# Designing a minibinder against an ABC transporter ATP-binding protein

The starting design is an 85-residue minibinder aimed at an ABC transporter ATP-binding protein from Bacillota. All structures and binding effects described here are predicted by computation, not measured.

Target sequence: MTVANMKDVIKRFGNVQALDHVSFEIQEGEVLGLLGPNGAGKTTAIRALAGLIGSDSGEIMLFGEKQEVNNIRLKQHLGLITQEVTVFEELTAEENLRFFGGLYGVKGDKLRQRVKETLEFVGLSEHSKKAPGKFSGGMQRRLNIACALVHSPKLLFGAVDAS

Starting binder: GLSEKEVDELAEELAKAVESGDSEQDIKENGRAAIKIAGRAKERGMSAEEFLRAIEERYKEKLSPEAYEKLEMYMENAADIIENR

In silico complex, binder last:
């Protein structure tokens, strides 16, 4: 039922307290919107929940397990679409998807199938053998999205700055 | 395969990185290191299987089980990419 939650999470960056006793839950099948001005800690909360950064205190749980910064196994079920493009410029688009899919637990024929399907989904099939250094910004963003989807995550995050 | 110094330096850097976190930047840096190490192993004539066995023999007992699992995941995926080039 609850697929993710924070309980009294605190996170500081130097003198700035980005999260101050943050608590919330995400239920299976629910879409949770985090609203507020820029600098209100929305991106920090998402990154902590996804295990990209640690917290200073409190508890973060995903799928009944405690989230930790180094927990690769939990990332098998998560997809994070970042505002910054984080693909490997030295790998082809196909190689990027194979690496991230494999890293998050997809192997063998399923990986090959998912790479093909995901490239088709984001409209990059004709560019599979090209490195993203030659891509437009829009194409790079689509590849970034594809890398977050290739392993068929159960929980998907979008981390953007709100105006 | 790889020279002992080269493998130690790259693997030690990667082992430290996997212990520190899984940010988007850490994943990118870890992946690059693993690709370099696997690529060098292939340049020296090692198969992916030989490479992964060498990594296991050297580091499985040196690292915590959790850290080793992460190292292995990066190395296995890097070897797969290199093998398919």

The binder sits on the target mainly through helices 2 and 4. From helix 2, Lys28 and Arg32 rest against the target's Phe88. From helix 4, Met73, Tyr74, Asn77 and Ile81 cover a largely hydrophobic patch around the target's Phe99 and Leu103. Salt bridges join binder Glu24, Arg32, Glu76, Asp80 and Arg85 to target Arg47, Glu90, Lys107, Arg98 and Glu95, respectively.

Each candidate makes one change to the incumbent, the best binder so far, and is compared with it.

1. Ala78→Asp, in helix 4, has a strongly negative predicted effect. Alanine only grazes the target's Phe99, and with aspartate no reliable binding arrangement emerges. A charge is probably costly so near a hydrophobic surface. The starting design remains the incumbent.

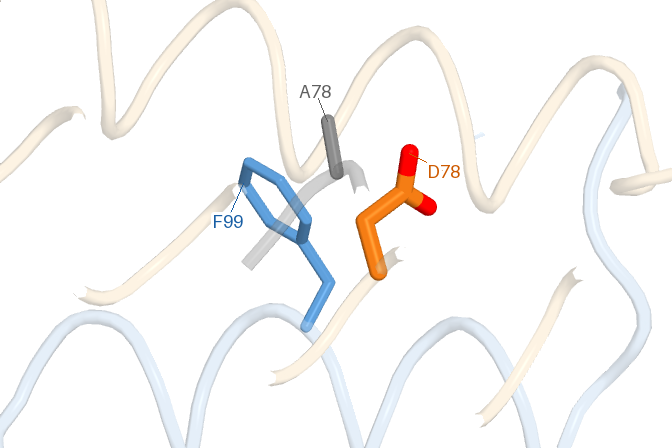
Ala78→Asp near target Phe99, with the variant laid onto the earlier pose; close-ups show the old side chain gray, the new one orange and target residues blue. The close-ups each come from a single predicted structure, whose polar contacts are dashed; the text follows the consensus of the predictions, so the two can differ.

2. With Lys28→Tyr, in helix 2, the modelled interaction gets stronger. Lysine lies against the target's Phe88 alone, whereas tyrosine also reaches Thr86 and Phe100 and hydrogen-bonds to the Thr86 backbone. An uncharged side chain plausibly suits these aromatic neighbours better. This candidate becomes the incumbent.

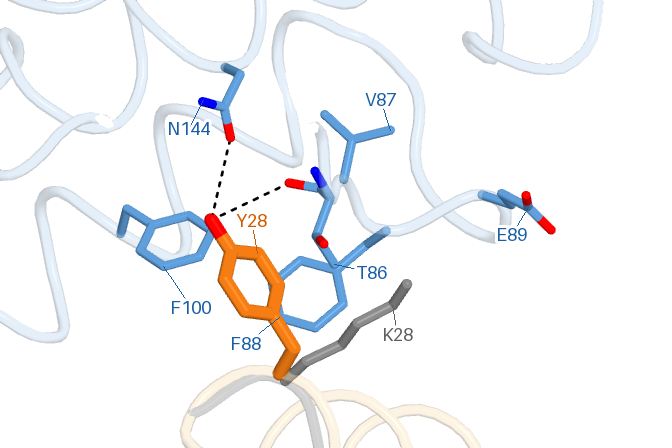
Lys28→Tyr with target Thr86, Val87, Phe88 and Phe100.

3. Arg85→Gln, at the binder's last residue, leaves the prediction essentially unchanged. Arginine forms a salt bridge with the target's Glu95 and a hydrogen bond to the Glu90 backbone, while glutamine merely brushes Leu91 and Glu95. These polar links appear dispensable, but with no gain, arginine stays.

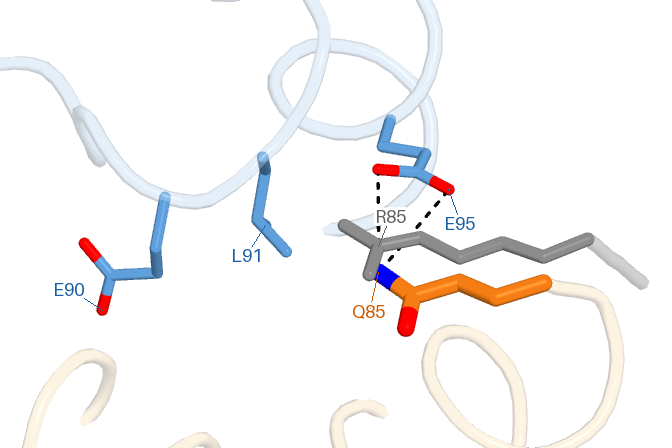
Arg85→Gln with target Glu90, Leu91 and Glu95.

4. Tyr74→Leu, in helix 4, is computed to be unfavorable. The tyrosine ring presses against the target's Leu103, but leucine hardly reaches it or Phe99. Being hydrophobic seems insufficient without the ring's length and flat face. The incumbent stands.

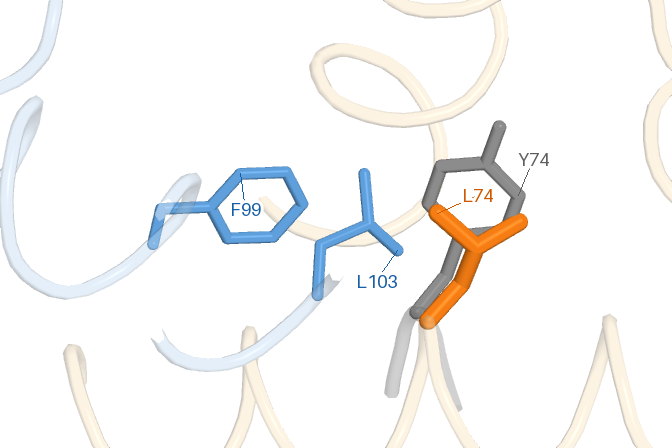
Tyr74→Leu with target Phe99 and Leu103.

5. Asn77→Tyr, also in helix 4, makes the modelled interaction much weaker and is discarded. Both side chains contact the target's Phe99 and Gly102, and tyrosine even adds a hydrogen bond to the Gly102 backbone. The contacts do not explain the loss, though the ring may be too bulky here.

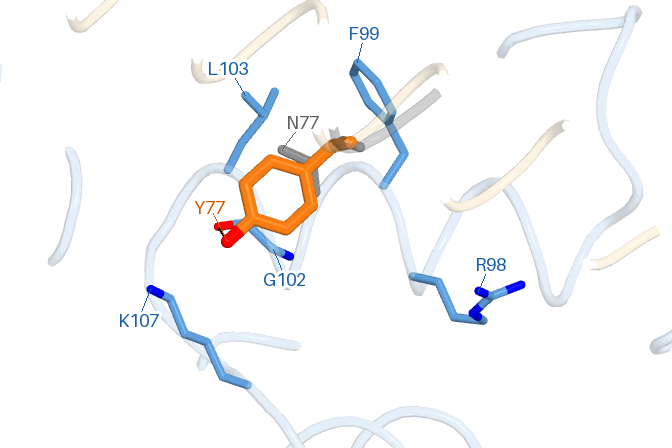
Asn77→Tyr with target Phe99, Gly102 and Leu103.

6. For Ile82→Tyr, late in helix 4, the predicted effect is positive. Isoleucine has no consistent target contact, and tyrosine only skims the target's Leu91. Meanwhile, binder Tyr28 loses its hydrogen bond, Arg32 its packing against target Glu90, and Asp80 its salt bridge to target Arg98. The contacts leave the gain unexplained. The new incumbent carries Tyr28 and Tyr82.

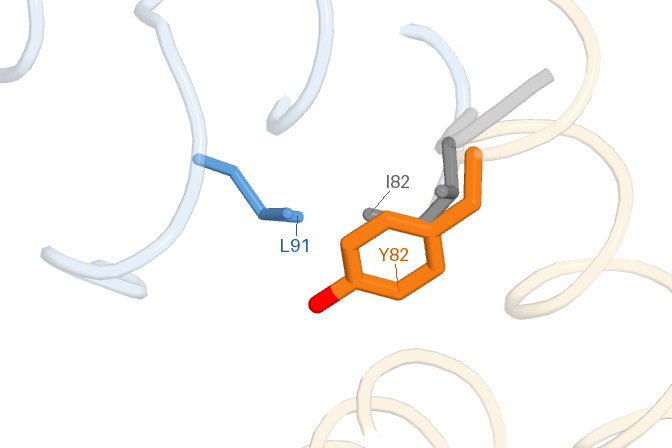
Ile82→Tyr with target Leu91.

7. Tyr74→Phe is computed to be about neutral. Phenylalanine meets the target's Leu103 just as tyrosine does. Taken with the leucine result, this suggests that the ring matters and the hydroxyl does not. Tyrosine is retained.

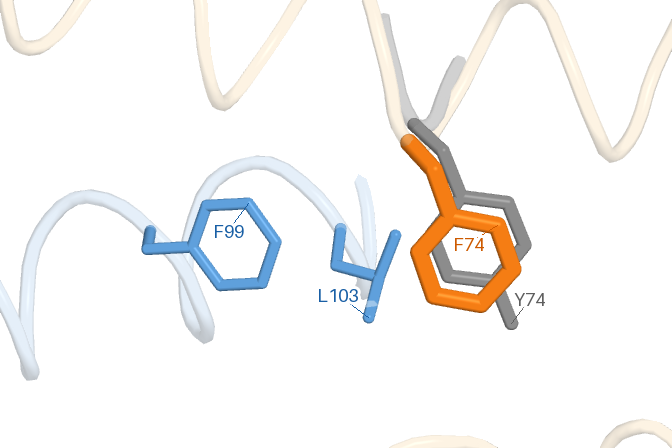
Tyr74→Phe with target Phe99 and Leu103.

8. After Ile27→Tyr, in helix 2, the modelled interaction holds steady. Isoleucine sits at the fringe of the target's Phe100, Leu103 and Tyr104. Tyrosine settles against the last two, and binder Asn77 also gains contact with Leu103. The ring evidently fits without adding an advantage, so it is not adopted.

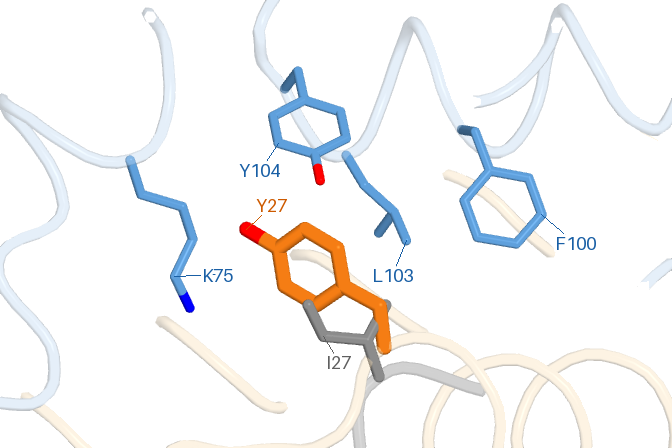
Ile27→Tyr with target Phe100, Leu103 and Tyr104.

9. Met73→Trp, in helix 4, has no clear predicted effect. Tryptophan preserves methionine's contact with the target's Leu103, hydrogen-bonds to that residue's backbone and extends to Lys107. Either large hydrophobic side chain seems able to cover Leu103, and the incumbent keeps methionine.

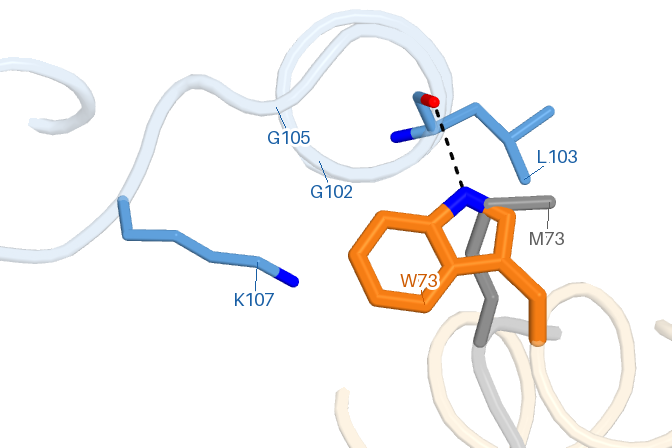
Met73→Trp with target Leu103 and Lys107.

10. The predicted effect of Gly31→Leu, in helix 2, is negative. Glycine lies just within reach of the target's Phe88 and Phe99. Leucine contacts both and Leu103, which binder Asn77 now touches while Tyr74 loses it. The added side chain may crowd a space that already fits well, and glycine stays.

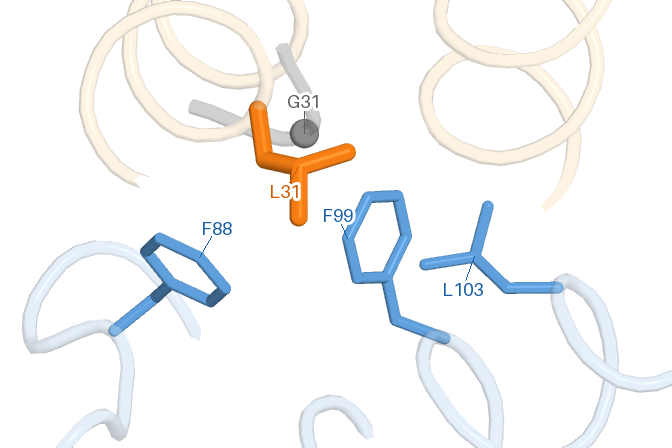
Gly31→Leu with target Phe88, Phe99 and Leu103.

11. Ile81→Tyr, in helix 4, is computed to be highly unfavorable. Isoleucine nestles among the target's Glu95, Arg98 and Phe99, whereas the tyrosine candidate cannot be placed on the target with confidence. The site probably lacks room for a long, rigid ring. The change is dropped.

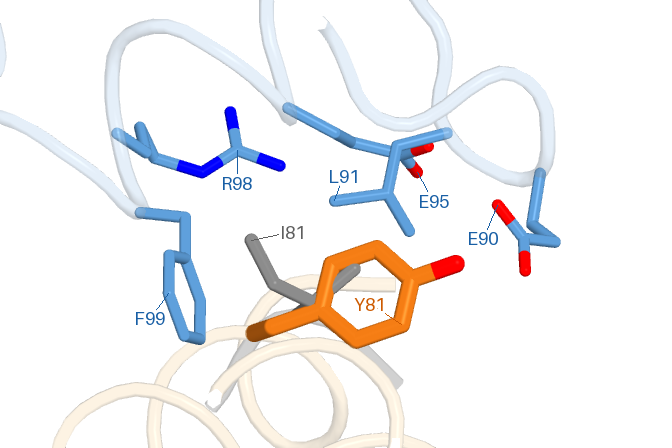
Ile81→Tyr with target Leu91, Glu95, Arg98 and Phe99.

12. Glu24→Pro, at the start of helix 2, strengthens the modelled interaction. In the incumbent, glutamate no longer shows its original salt bridge and only grazes the target's Leu52. Proline tucks against Leu52, Leu80, Thr82 and Ala162. Binder Asp22 gains contact with target Lys75, and binder Gln25 meets Ala162, forming a hydrogen bond between their backbones.

Proline is well tolerated in a helix's first turn, and its nonpolar ring likely suits this mostly hydrophobic spot. Pro24 joins Tyr28 and Tyr82 in the incumbent.

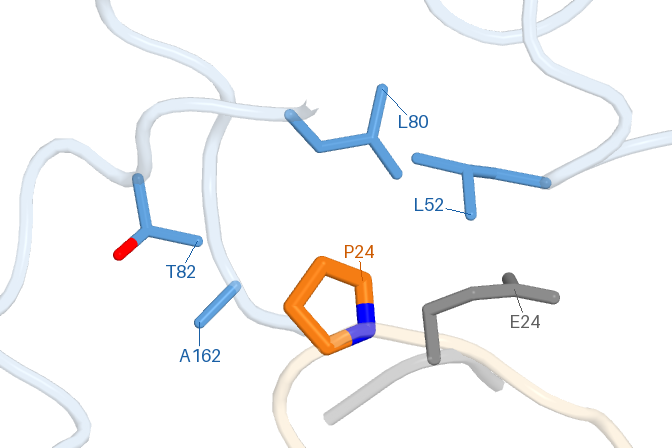
Glu24→Pro with target Leu52, Leu80, Thr82 and Ala162, the old binder laid onto the new pose.

13. With Ser23→Asp, in the loop before helix 2, the modelled interaction gets weaker. Serine lightly touches the target's Leu52, Ala162 and Ser163. Aspartate forms a salt bridge with target Arg47, and binder Asp22 forms another with Lys75, but Pro24 and Gln25 lose their hold on Ala162. The ion pairs apparently fail to repay that loss, so serine remains.

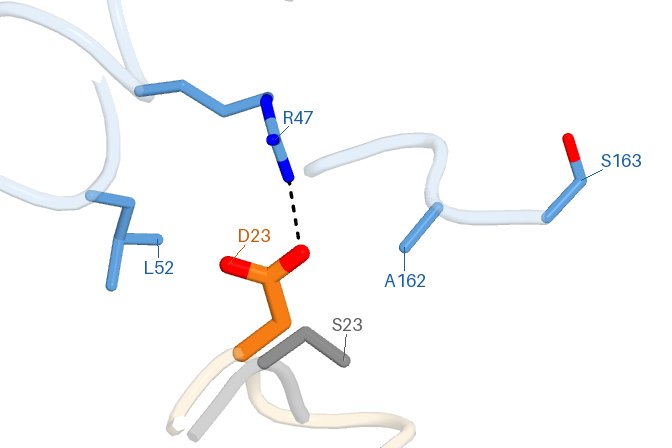
Ser23→Asp with target Arg47, Leu52, Ala162 and Ser163.

14. Ile81→Val makes little predicted difference. Valine gives up the target's Arg98 but keeps Leu91, Glu95 and Phe99, while binder Arg85 gains packing against Glu95. Alongside the tyrosine result, this points to a site suited to compact, branched side chains. Isoleucine is kept.

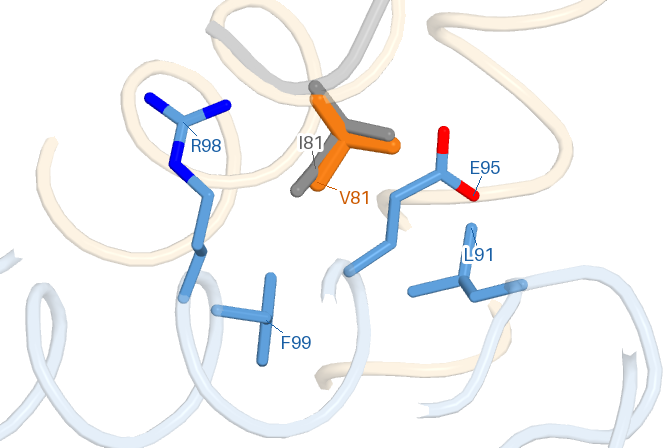
Ile81→Val with target Leu91, Glu95, Arg98 and Phe99.

15. Gly31→Asp has a large negative predicted effect. Aspartate pushes against the target's Phe88 and Phe99, which glycine only approaches, and the binder shifts. Its Ile35 and Lys36 meet target Glu90, but Pro24 leaves Leu80 and Thr82, and Asp22 leaves Lys75. Crowding could explain both failures at position 31, with a buried charge making this one worse. The incumbent is unchanged.

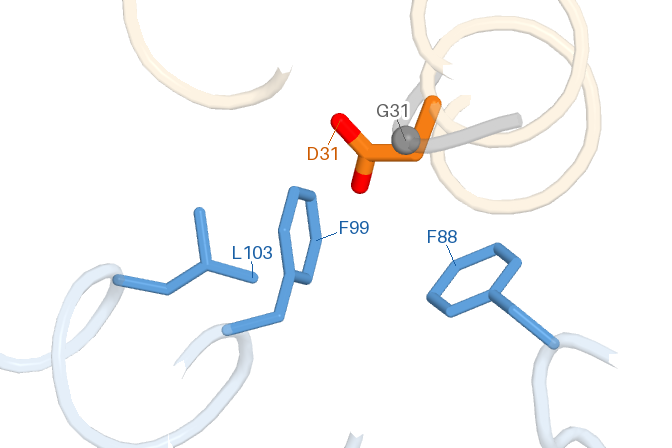
Gly31→Asp with target Phe88, Phe99 and Leu103.

16. Tyr28→Thr is computed to be roughly neutral. Tyrosine now spans the target's Thr86, Val87 and Phe88. Threonine contacts only Phe88, and binder Arg32 regains target Glu90. The earlier benefit at position 28 may therefore owe more to removing lysine than to adding a ring, although the surrounding design has since changed. Tyrosine stays.

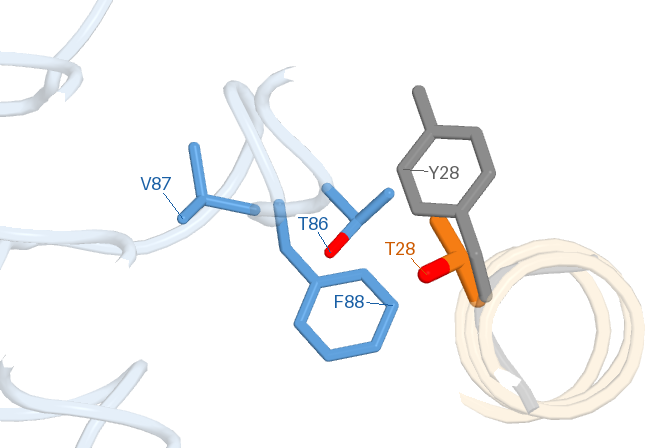
Tyr28→Thr with target Thr86, Val87 and Phe88.

17. Ser20→Gly, just before the binder's Gly21 and Asp22, leaves the modelled interaction about as strong as before. Serine scarcely touches the target's Asn70, and glycine has no lasting contact, so there seems little to lose. The change is not carried forward.

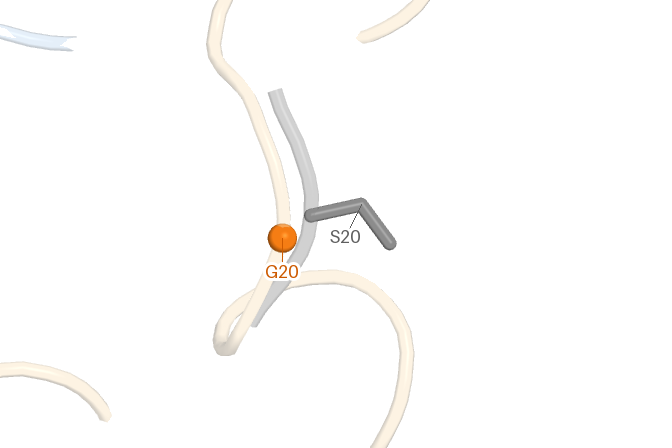
Ser20→Gly, with no target residue close enough to draw.

18. For Arg32→Gln, in helix 2, the predicted effect is negligible. Both residues lean on the target's Phe88, presumably through the hydrocarbon part of the side chain, so the positive charge appears unnecessary. Arginine remains.

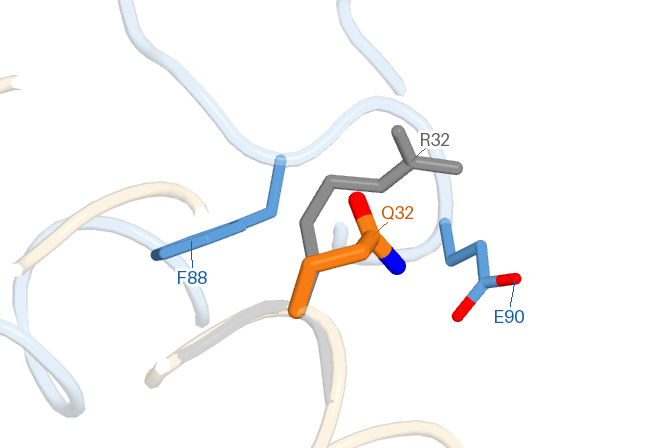
Arg32→Gln with target Phe88 and Glu90.

The best design overall is candidate 12, carrying Glu24→Pro + Lys28→Tyr + Ile82→Tyr. Its modelled interaction is much stronger than the starting design's, and its interface is predicted with confidence.

Final binder: GLSEKEVDELAEELAKAVESGDSPQDIYENGRAAIKIAGRAKERGMSAEEFLRAIEERYKEKLSPEAYEKLEMYMENAADIYENR

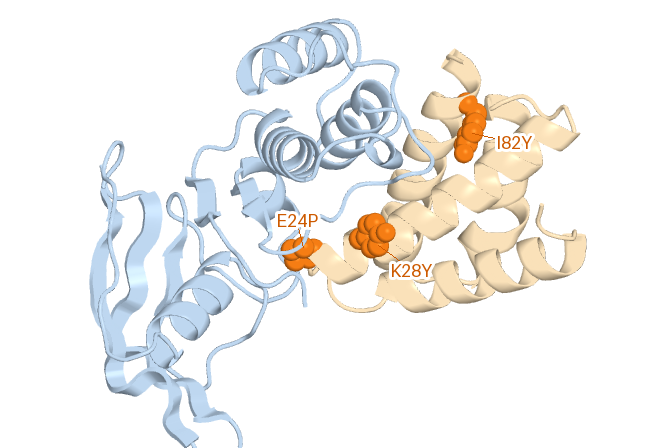
The final complex, with the target pale blue, the binder pale orange and side chains that differ from the start as orange spheres.

The predictions favor a binder that fits closely over the target's hydrophobic Phe88, Leu91, Phe99 and Leu103. On helix 4, that means a large hydrophobic residue at 73, an aromatic ring at 74, asparagine over tyrosine at 77, and isoleucine or valine at 81. Tyrosine is preferred to isoleucine at 82, for unclear reasons.

On helix 2, the predictions favor proline at 24 against the target's Leu52, Leu80, Thr82 and Ala162, with binder Ser23 left in place and Gln25 bonded to the Ala162 backbone. Position 28 does well with uncharged tyrosine or threonine, and glycine is the best residue tried at 31. Binder Ile35 rests on the target's Phe88, Leu91 and Phe99, though it is never varied.

The predictions argue against bulk at binder positions 31, 77 and 81, and against aspartate at 23, 31 or 78. The charges at 32 and 85 each appear optional, and extra salt bridges look a poor trade for close packing.